Side-chain changes in a minibinder against azurin

Target, azurin from Gammaproteobacteria: MKGLFRYLFVGVLLGATGVSAASPKCQLTIHSDDQIYWDVSDIKVSNACKNFTVTLIHDGQLSKDVMGHNWVLAKTEDSEPLLRALITEKSNDYLSDDPRIIAHTKLLGGGQVSMVTFEVSKLQLGQAYSFFCSYPEHVGLMHGTLELIED

Starting binder, 72 residues: DPEDFYEYFNRRGLDRAEELVDFLRRKIEDRFGKSLNPEEKALLDRALKQMLKRYSKMFEEYREYRERRAAQ

A model of the two together, with the target as the first chain:
């Protein structure tokens, strides 16, 4: 009786949580707010992941028009000229079909959430990647680095 | 990287958190002017005050970093 309870308890817990370590390392949640801020500045993507998911959350109260945030991924060498092009795209939420964009979320206002998933095969070992918010004047405070790593 | 954070703003003459916050306030006011209602203005003012508190520490750290390099 006691041994059966231990097996059932362990089996249920392991079964329910058996993939938690692998799944969390292939995804990341980023919290942004009304202070032109987000809580992540460096992302390491394991080459064990087939796909990587970024969830952007806007925890603020200001509208998309006033305090909009998105997450845009590019090669570091492309990021400055890409940003210069994107800040002119107000009618398209400061986004475009520019092929230098590897992945992007939607532009968010306060209380909104956006998720993007991309194939890790789009990344190369030793290549520098940057991510940033393309809303005008936000990049100085809302940017970071991403790299592919070997696990 | 502290240097990357401040280089973007230093090219614009923004060396202190107060100057950064004033710059952003002016950009938002130019962009939206009188179109913000009183509630939006209050939310924005609160956000800018909280931003000042957060980024004052970051600008202080950058200034200390630069002083160490200049002493070499």
């Amino acid at each position: 009786m006691k041994g059966l309870f231990r097996y059932l308890f362990v089996g249920v817990l392991l079964g329910a949580t058996g993939v938690s370590a692998a799944s969390p390392k292939c995804q990341l949640t980023i919290h942004s707010d009304d202070q032109i801020y987000w809580d992540v500045s460096d992302i390491k993507v394991s080459n064990a992941c087939k796909n990587f998911t970024v969830t952007l959350i806007h925890d603020g109260q200001l509208s998309k028009d006033v305090m909009g945030h998105n997450w845009v991924l590019a090669k570091t060498e492309d990021s400055e000229p890409l940003l210069r092009a994107l800040i002119t795209e107000k009618s398209n939420d400061y986004l475009s079909d520019d092929p230098r964009i590897i992945a992007h979320t939607k532009l968010l206002g306060g209380g909104q959430v956006s998720m993007v998933t991309f194939e890790v095969s789009k990344l190369q070992l030793g290549q520098a990647y940057s991510f940033f918010c393309s809303y005008p004047e936000h990049v100085g405070l809302m940017h970071g680095t991403l790299e592919l790593i070997e696990d | 990287d502290p240097e990357d954070f401040y280089e973007y703003f230093n090219r614009r003459g923004l060396d202190r958190a107060e100057e950064l916050v004033d710059f952003l306030r002016r950009k938002i006011e130019d962009r939206f002017g009188k179109s913000l209602n009183p509630e939006e203005k209050a939310l924005l003012d609160r956000a800018l005050k909280q931003m000042l508190k957060r980024y004052s520490k970051m600008f202080e750290e950058y200034r200390e970093y630069r002083e160490r390099r200049a002493a070499q």

The binder's three helices lay mainly against azurin's loops. Helices 1 and 2 met the target's Glu137 to Leu141, helix 2 also reached Ile36, Asp65 and Val66, and helix 3 ran past Asp33 to Tyr37, Gln61 and Leu62. All structures and effects on binding here came from prediction and are at best informed guesses, with nothing measured. Every change was made in the binder, starting from the running best.

Trial 1, p.Tyr8Asn, left the score about level. In helix 1, tyrosine had rested on the target's Val139 and Gly140, whereas the smaller asparagine only grazed Gly140 and His143. The ring seemed dispensable in this pose, but the starting design remained the running best.

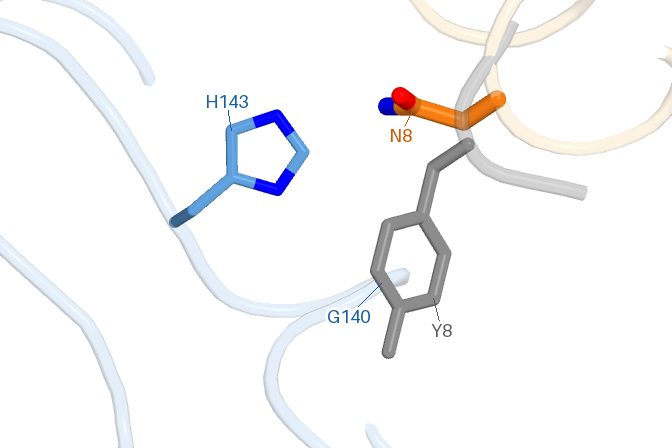
The p.Tyr8Asn change near Gly140 and His143, with the old binder overlaid on the new pose, the old side chain gray, the new one orange and target residues blue. These views use one predicted model apiece and draw its polar contacts as dashes; the discussion ignores those that don't recur across predictions.

Trial 2 combined p.Phe23Leu with p.Leu44Arg and was far inferior by the score. Phe23 in helix 2 had lain against the target's Glu137, and Leu44 in helix 3 had brushed its Leu62. The variant could not be placed reliably, so neither the lost ring nor the added charge could be singled out.

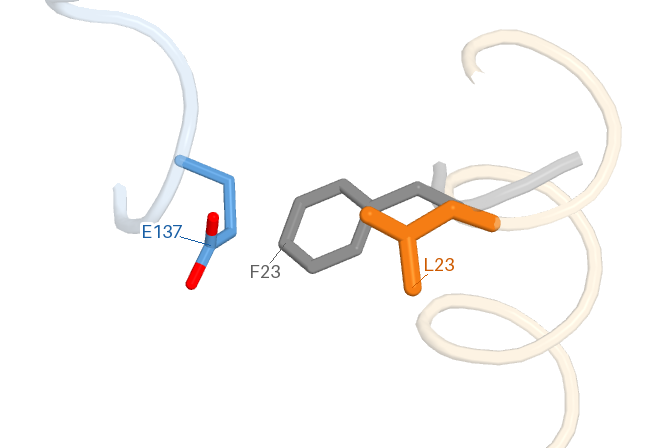
The p.Phe23Leu change beside target Glu137.

In trial 3, p.Phe23Tyr was expected to make little difference. The ring stayed against the target's Glu137, and its new hydroxyl hydrogen-bonded to that residue. Such a bond may merely replace one made with water. The change was not kept.

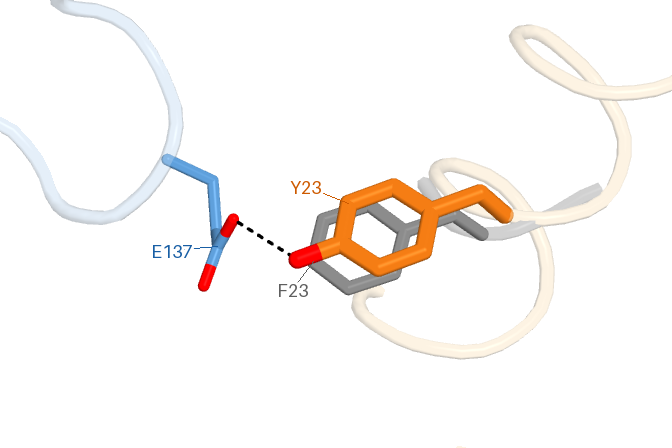
The p.Phe23Tyr change with target Glu137.

Trial 4 paired p.Leu43Ile and p.Arg54Phe in helix 3 and was expected to hurt badly. Leu43 had contacted the target's Gln61 and Leu62, while Arg54 had formed a salt bridge with Asp33, hydrogen-bonded to Gln35 and leaned on Tyr37. No dependable pose emerged. Phenylalanine cannot supply those polar links, though isoleucine's branching might also have disturbed the helix.

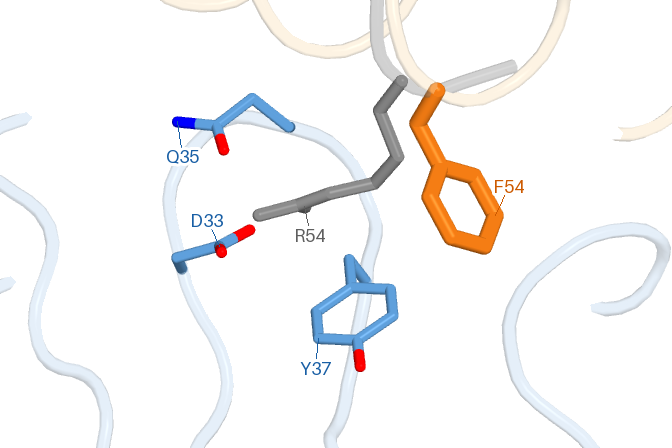
The p.Arg54Phe variant laid onto the earlier pose, near target Asp33, Gln35 and Tyr37.

Trial 5, p.Leu24Tyr, was superior by the score. From helix 2, leucine had reached only the target's Ile36. In a shifted pose, tyrosine spanned Ile36, Glu137 and Leu141 and hydrogen-bonded to the Glu137 backbone. A ring bridging two loops, with a partner for its hydroxyl, plausibly explained the gain. This became the running best.

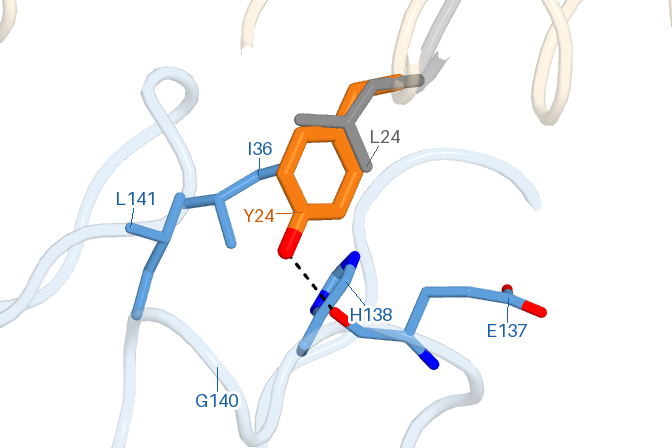
The p.Leu24Tyr change among target Ile36, Glu137, His138, Gly140 and Leu141.

Trial 6 reversed two charges in helix 3, p.Glu40Lys and p.Glu61Arg, and was expected to hurt. Position 40 stayed at the fringe, near the target's Leu62, and position 61 lost its contact with the target's Met1. The binder's Leu44 settled onto Leu62. These small differences did not clearly explain the decline.

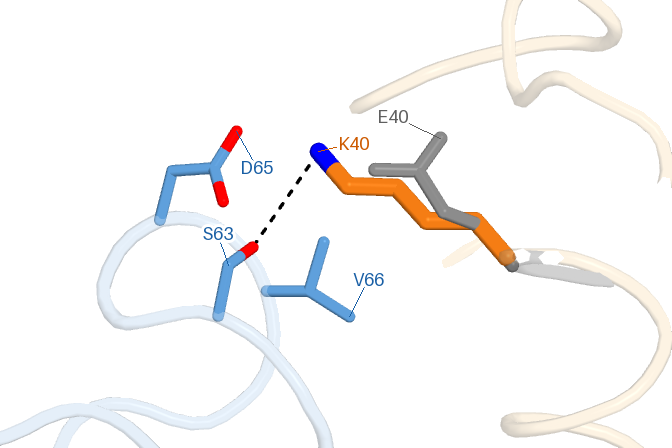
The p.Glu40Lys change near target Ser63, Asp65 and Val66.

Trial 7 altered the N-terminal loop with p.Asp1Ser and p.Glu3Phe, which together were expected to help. Position 1 made only glancing contact before and after. Glu3 had lacked a steady partner, but Phe3 nestled among the target's Ser79, Glu80, Leu83, Phe132, Val139 and His143. The pose moved, bringing the binder's Pro2 onto Thr76 and Glu80 and its Phe5 onto His143, while its Tyr8, Phe9 and Phe23 each gave up a contact. Covering a partly hydrophobic patch with a ring was the likely benefit, although neither change was tested alone. Both joined Tyr24 in the running best.

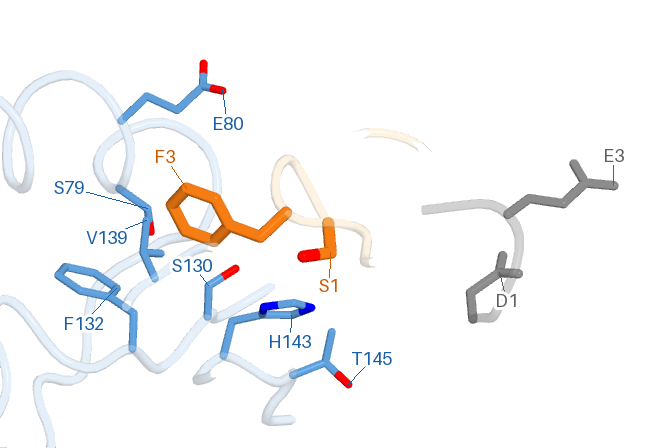
The p.Glu3Phe and p.Asp1Ser changes, with the old binder overlaid on the new pose, near target Ser79, Glu80, Phe132, Val139, His143 and Thr145.

Trial 8, p.Ile28Tyr with p.Arg66Met, scored as markedly inferior. Ile28 in helix 2 had skimmed the target's Val66 and Met67, whereas tyrosine pressed on Met67 and hydrogen-bonded to His138. Binder position 66 had no stable contact either way. The binder's Pro2, Phe5 and Leu20 each lost a contact as others formed, suggesting a disturbed fit.

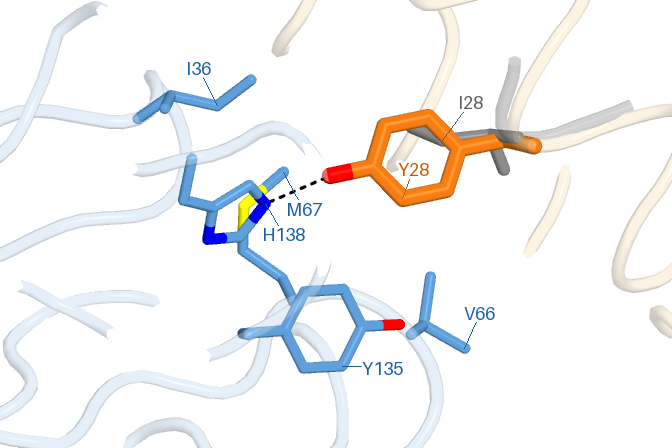
The p.Ile28Tyr change amid target Ile36, Val66, Met67, Tyr135 and His138.

In trial 9, p.Tyr6Ala and p.Ile28Tyr were together expected to hurt. Neither residue at position 6 in helix 1 held the target. Tyr28 reached the target's Ile36, Val66 and Met67, hydrogen-bonding to His138 and the Val66 backbone, but the binder's Pro2 left Thr76 and its Phe5 left His143. A richer local interface did not ensure a better design.

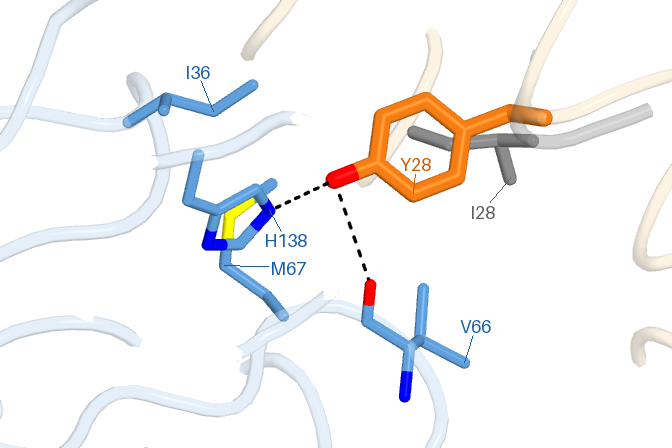
The p.Ile28Tyr change with target Ile36, Val66, Met67 and His138.

Trial 10 joined p.Ile28Tyr to p.Gln50Lys, and the score judged it inferior. Tyr28 again met the target's Ile36, Val66, Met67 and His138, and Lys50 in helix 3 lay against Gln35 as glutamine had. The contacts offered no explanation. Tyr28 was suspect as the common element of these declines, though it was never isolated.

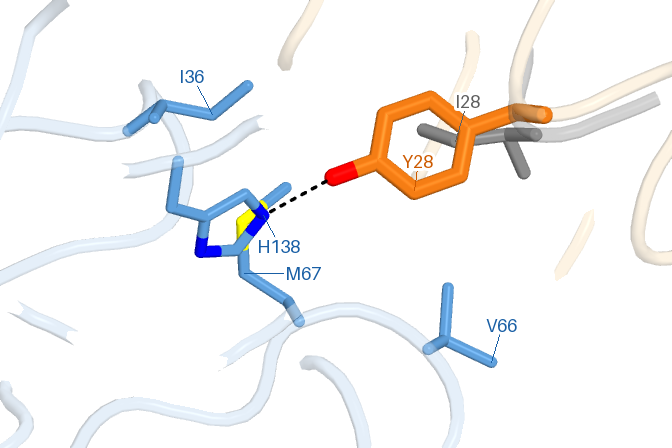
The p.Ile28Tyr change facing target Ile36, Val66, Met67 and His138.

Trial 11, p.Tyr8Ala with p.Arg31Phe, was expected to hurt substantially. Tyr8 had by now been covering the target's Gly140 and Leu141, and Arg31 in helix 2 had hydrogen-bonded to Tyr135. Neither replacement kept a steady contact, and the binder's Pro2 and Phe3 lost some of theirs. Either missing side chain could have loosened the fit.

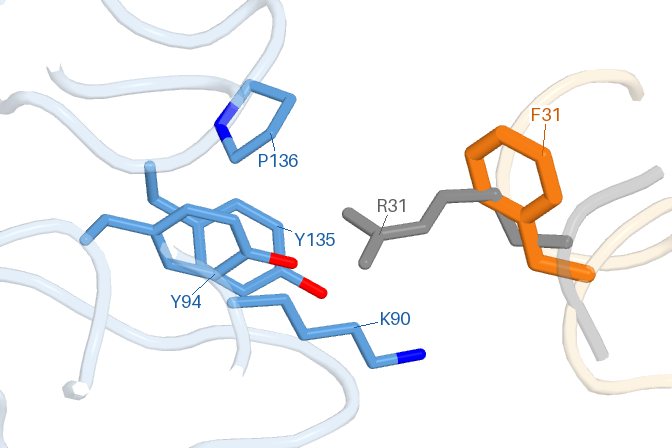
The p.Arg31Phe change near target Lys90, Tyr94, Tyr135 and Pro136.

Trial 12 introduced p.Lys27Ala and p.Tyr55Val and proved inferior by the score. Lys27 in helix 2 had lain along the target's Glu137, and Tyr55 in helix 3 had touched Leu141 and hydrogen-bonded to the Ile36 backbone. Both replacements appeared too short to reach. The binder's Arg12 also lost a salt bridge to Glu137.

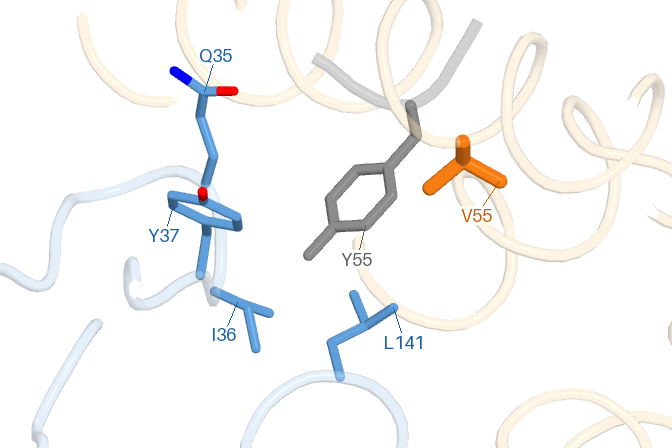
The p.Tyr55Val change near target Gln35, Ile36, Tyr37 and Leu141.

Trial 13 made p.Tyr55Leu alone, and it was expected to hurt. Leucine scarcely reached the target's Leu141 and had no hydroxyl to offer the Ile36 backbone. The binder's Phe5, Arg12 and Leu20 lost contacts too. Hydrophobicity was apparently insufficient without tyrosine's reach or hydrogen bond.

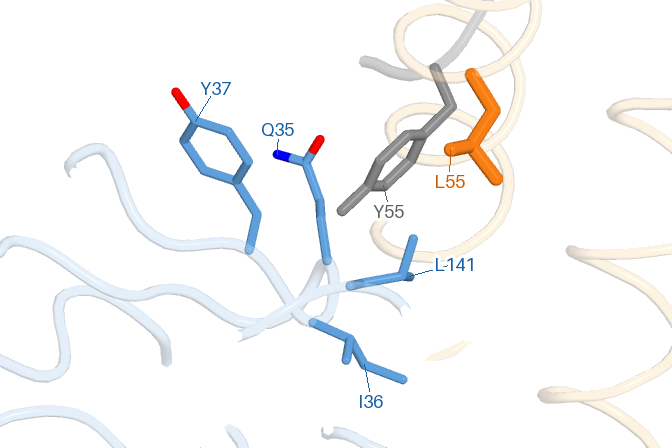
The p.Tyr55Leu change beside target Gln35, Ile36, Tyr37 and Leu141.

Trial 14 coupled p.Tyr8Asp with p.Tyr55Leu and also scored as inferior. Asp8 did not maintain tyrosine's contacts with the target's Gly140 and Leu141, and Leu55 again only brushed Leu141. Since Leu55 alone had been unfavorable, the cost of Asp8 remained uncertain.

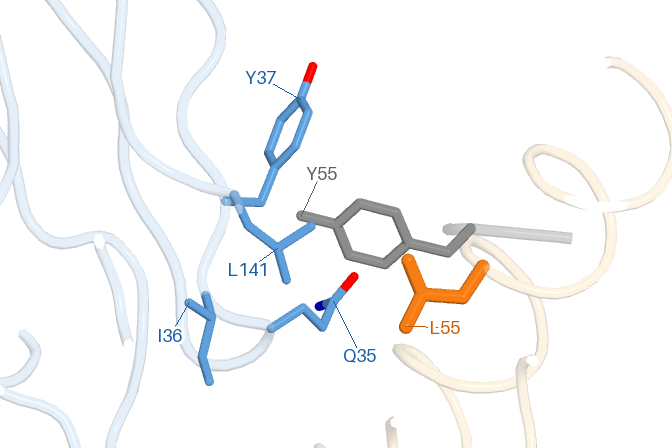
The p.Tyr55Leu change with target Gln35, Ile36, Tyr37 and Leu141.

In trial 15, p.Tyr6Ala by itself was expected to hurt. Neither side chain steadily touched azurin, yet the binder's Pro2 lost the target's Thr76 and Glu80, and its Phe3 lost Ser79. Tyr6 may have supported the N-terminal loop from within the binder. The decline in trial 9 therefore could not be assigned simply to Tyr28.

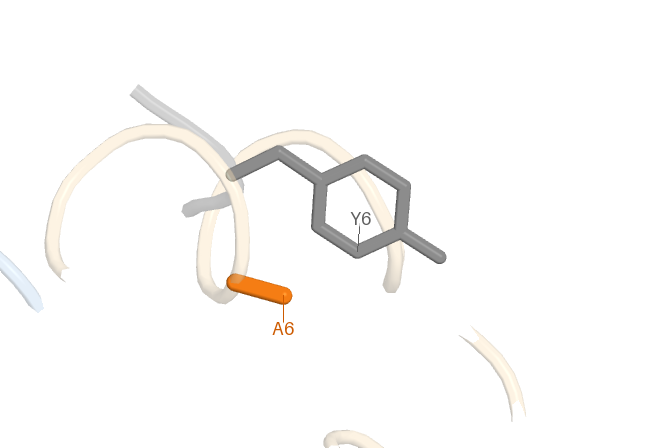
The p.Tyr6Ala change, with no target residue close enough to draw.

Trial 16, p.Glu40Asp, was neither superior nor inferior to any real degree. Glutamate had grazed the target's Leu62 and Ser63, and aspartate grazed only Leu62. Shortening a peripheral side chain while preserving its charge seemed harmless, but the running best stood.

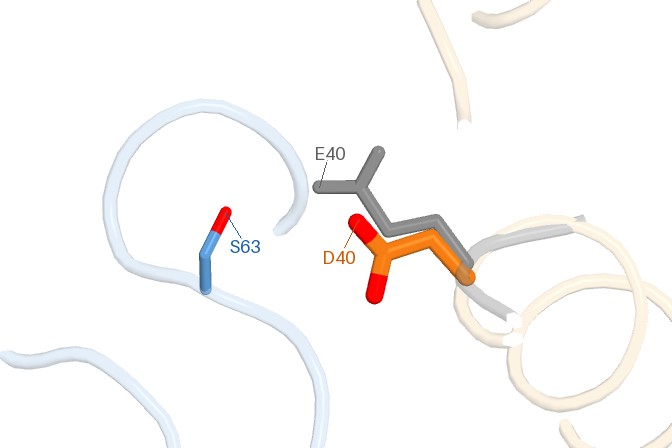
The p.Glu40Asp change near target Ser63.

With p.Lys27Leu, trial 17 scored essentially level and was not carried forward. Leucine rested on the target's Glu137 as lysine had, suggesting that the hydrocarbon part of the side chain mattered more than its charge.

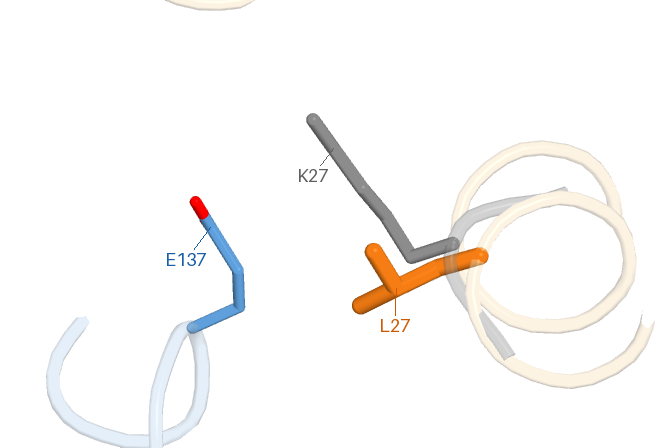
The p.Lys27Leu change beside target Glu137.

Trial 18 combined p.Tyr8Gln and p.Phe32Leu and was expected to hurt severely. Gln8 lost tyrosine's hold on the target's Gly140 and Leu141. In helix 2, Phe32 had covered Asp65 and Val66, but leucine retained only Asp65. The pose shifted, and the binder's Phe3 left Ser79 and Phe132. Either lost ring might have been responsible.

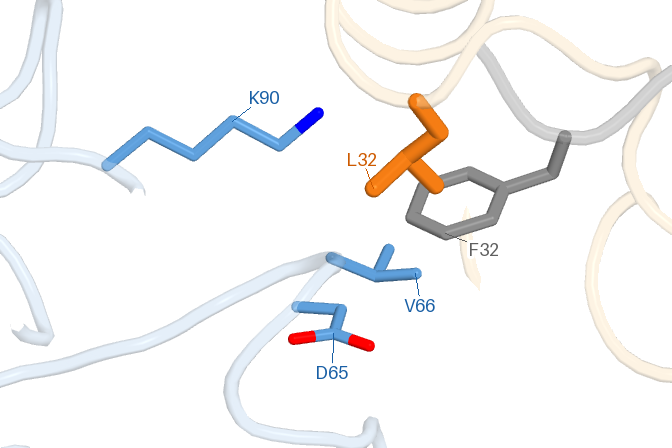
The p.Phe32Leu change, with the old binder overlaid on the new pose, near target Asp65, Val66 and Lys90.

Trial 19, p.Met51Leu, was expected to have little effect and was not retained. Both residues reached from helix 3 to the target's Gln35 and Ile36, so similar nonpolar bulk seemed sufficient.

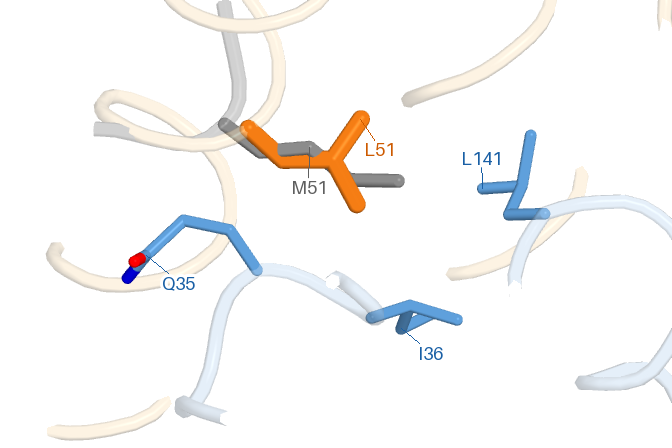
The p.Met51Leu change near target Gln35, Ile36 and Leu141.

The overall best came from trial 7 and carried p.Asp1Ser, p.Glu3Phe and p.Leu24Tyr. It was far superior to the start by the score, with a confidently predicted interface.

Final binder: SPFDFYEYFNRRGLDRAEELVDFYRRKIEDRFGKSLNPEEKALLDRALKQMLKRYSKMFEEYREYRERRAAQ

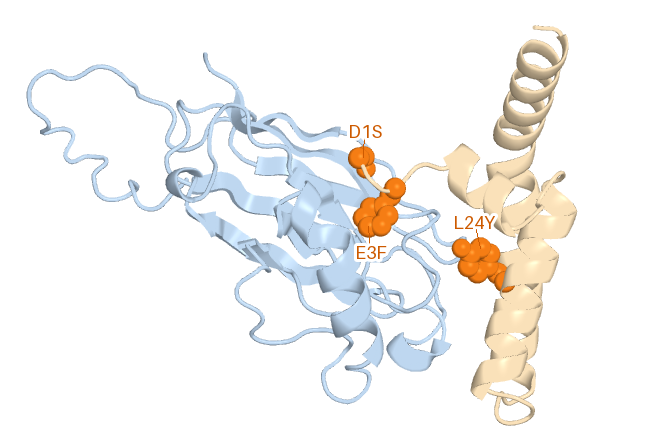
The whole final complex, with the target pale blue, the binder pale orange and the side chains that differ from the start as orange spheres.

The predictions favored binder tyrosines at 24 and 55, each contacting the target's Leu141 and hydrogen-bonding to a loop backbone, at Glu137 and Ile36 respectively. They also favored Phe3, introduced alongside Ser1, on the patch around the target's Leu83, Phe132 and Val139, and Tyr6 as a probable indirect support. Binder positions 27 and 51 accepted leucine, and position 40 accepted either acid.

On the less direct evidence of paired changes, the predictions favored keeping the binder's Arg54 by the target's Asp33, Arg31 by Tyr135, Phe32 over Val66, and Tyr8 over Gly140 and Leu141 once the pose had shifted. They argued against shrinking Tyr55 or Tyr6 and, more tentatively, against putting tyrosine at 28 or trading those arginines for phenylalanine.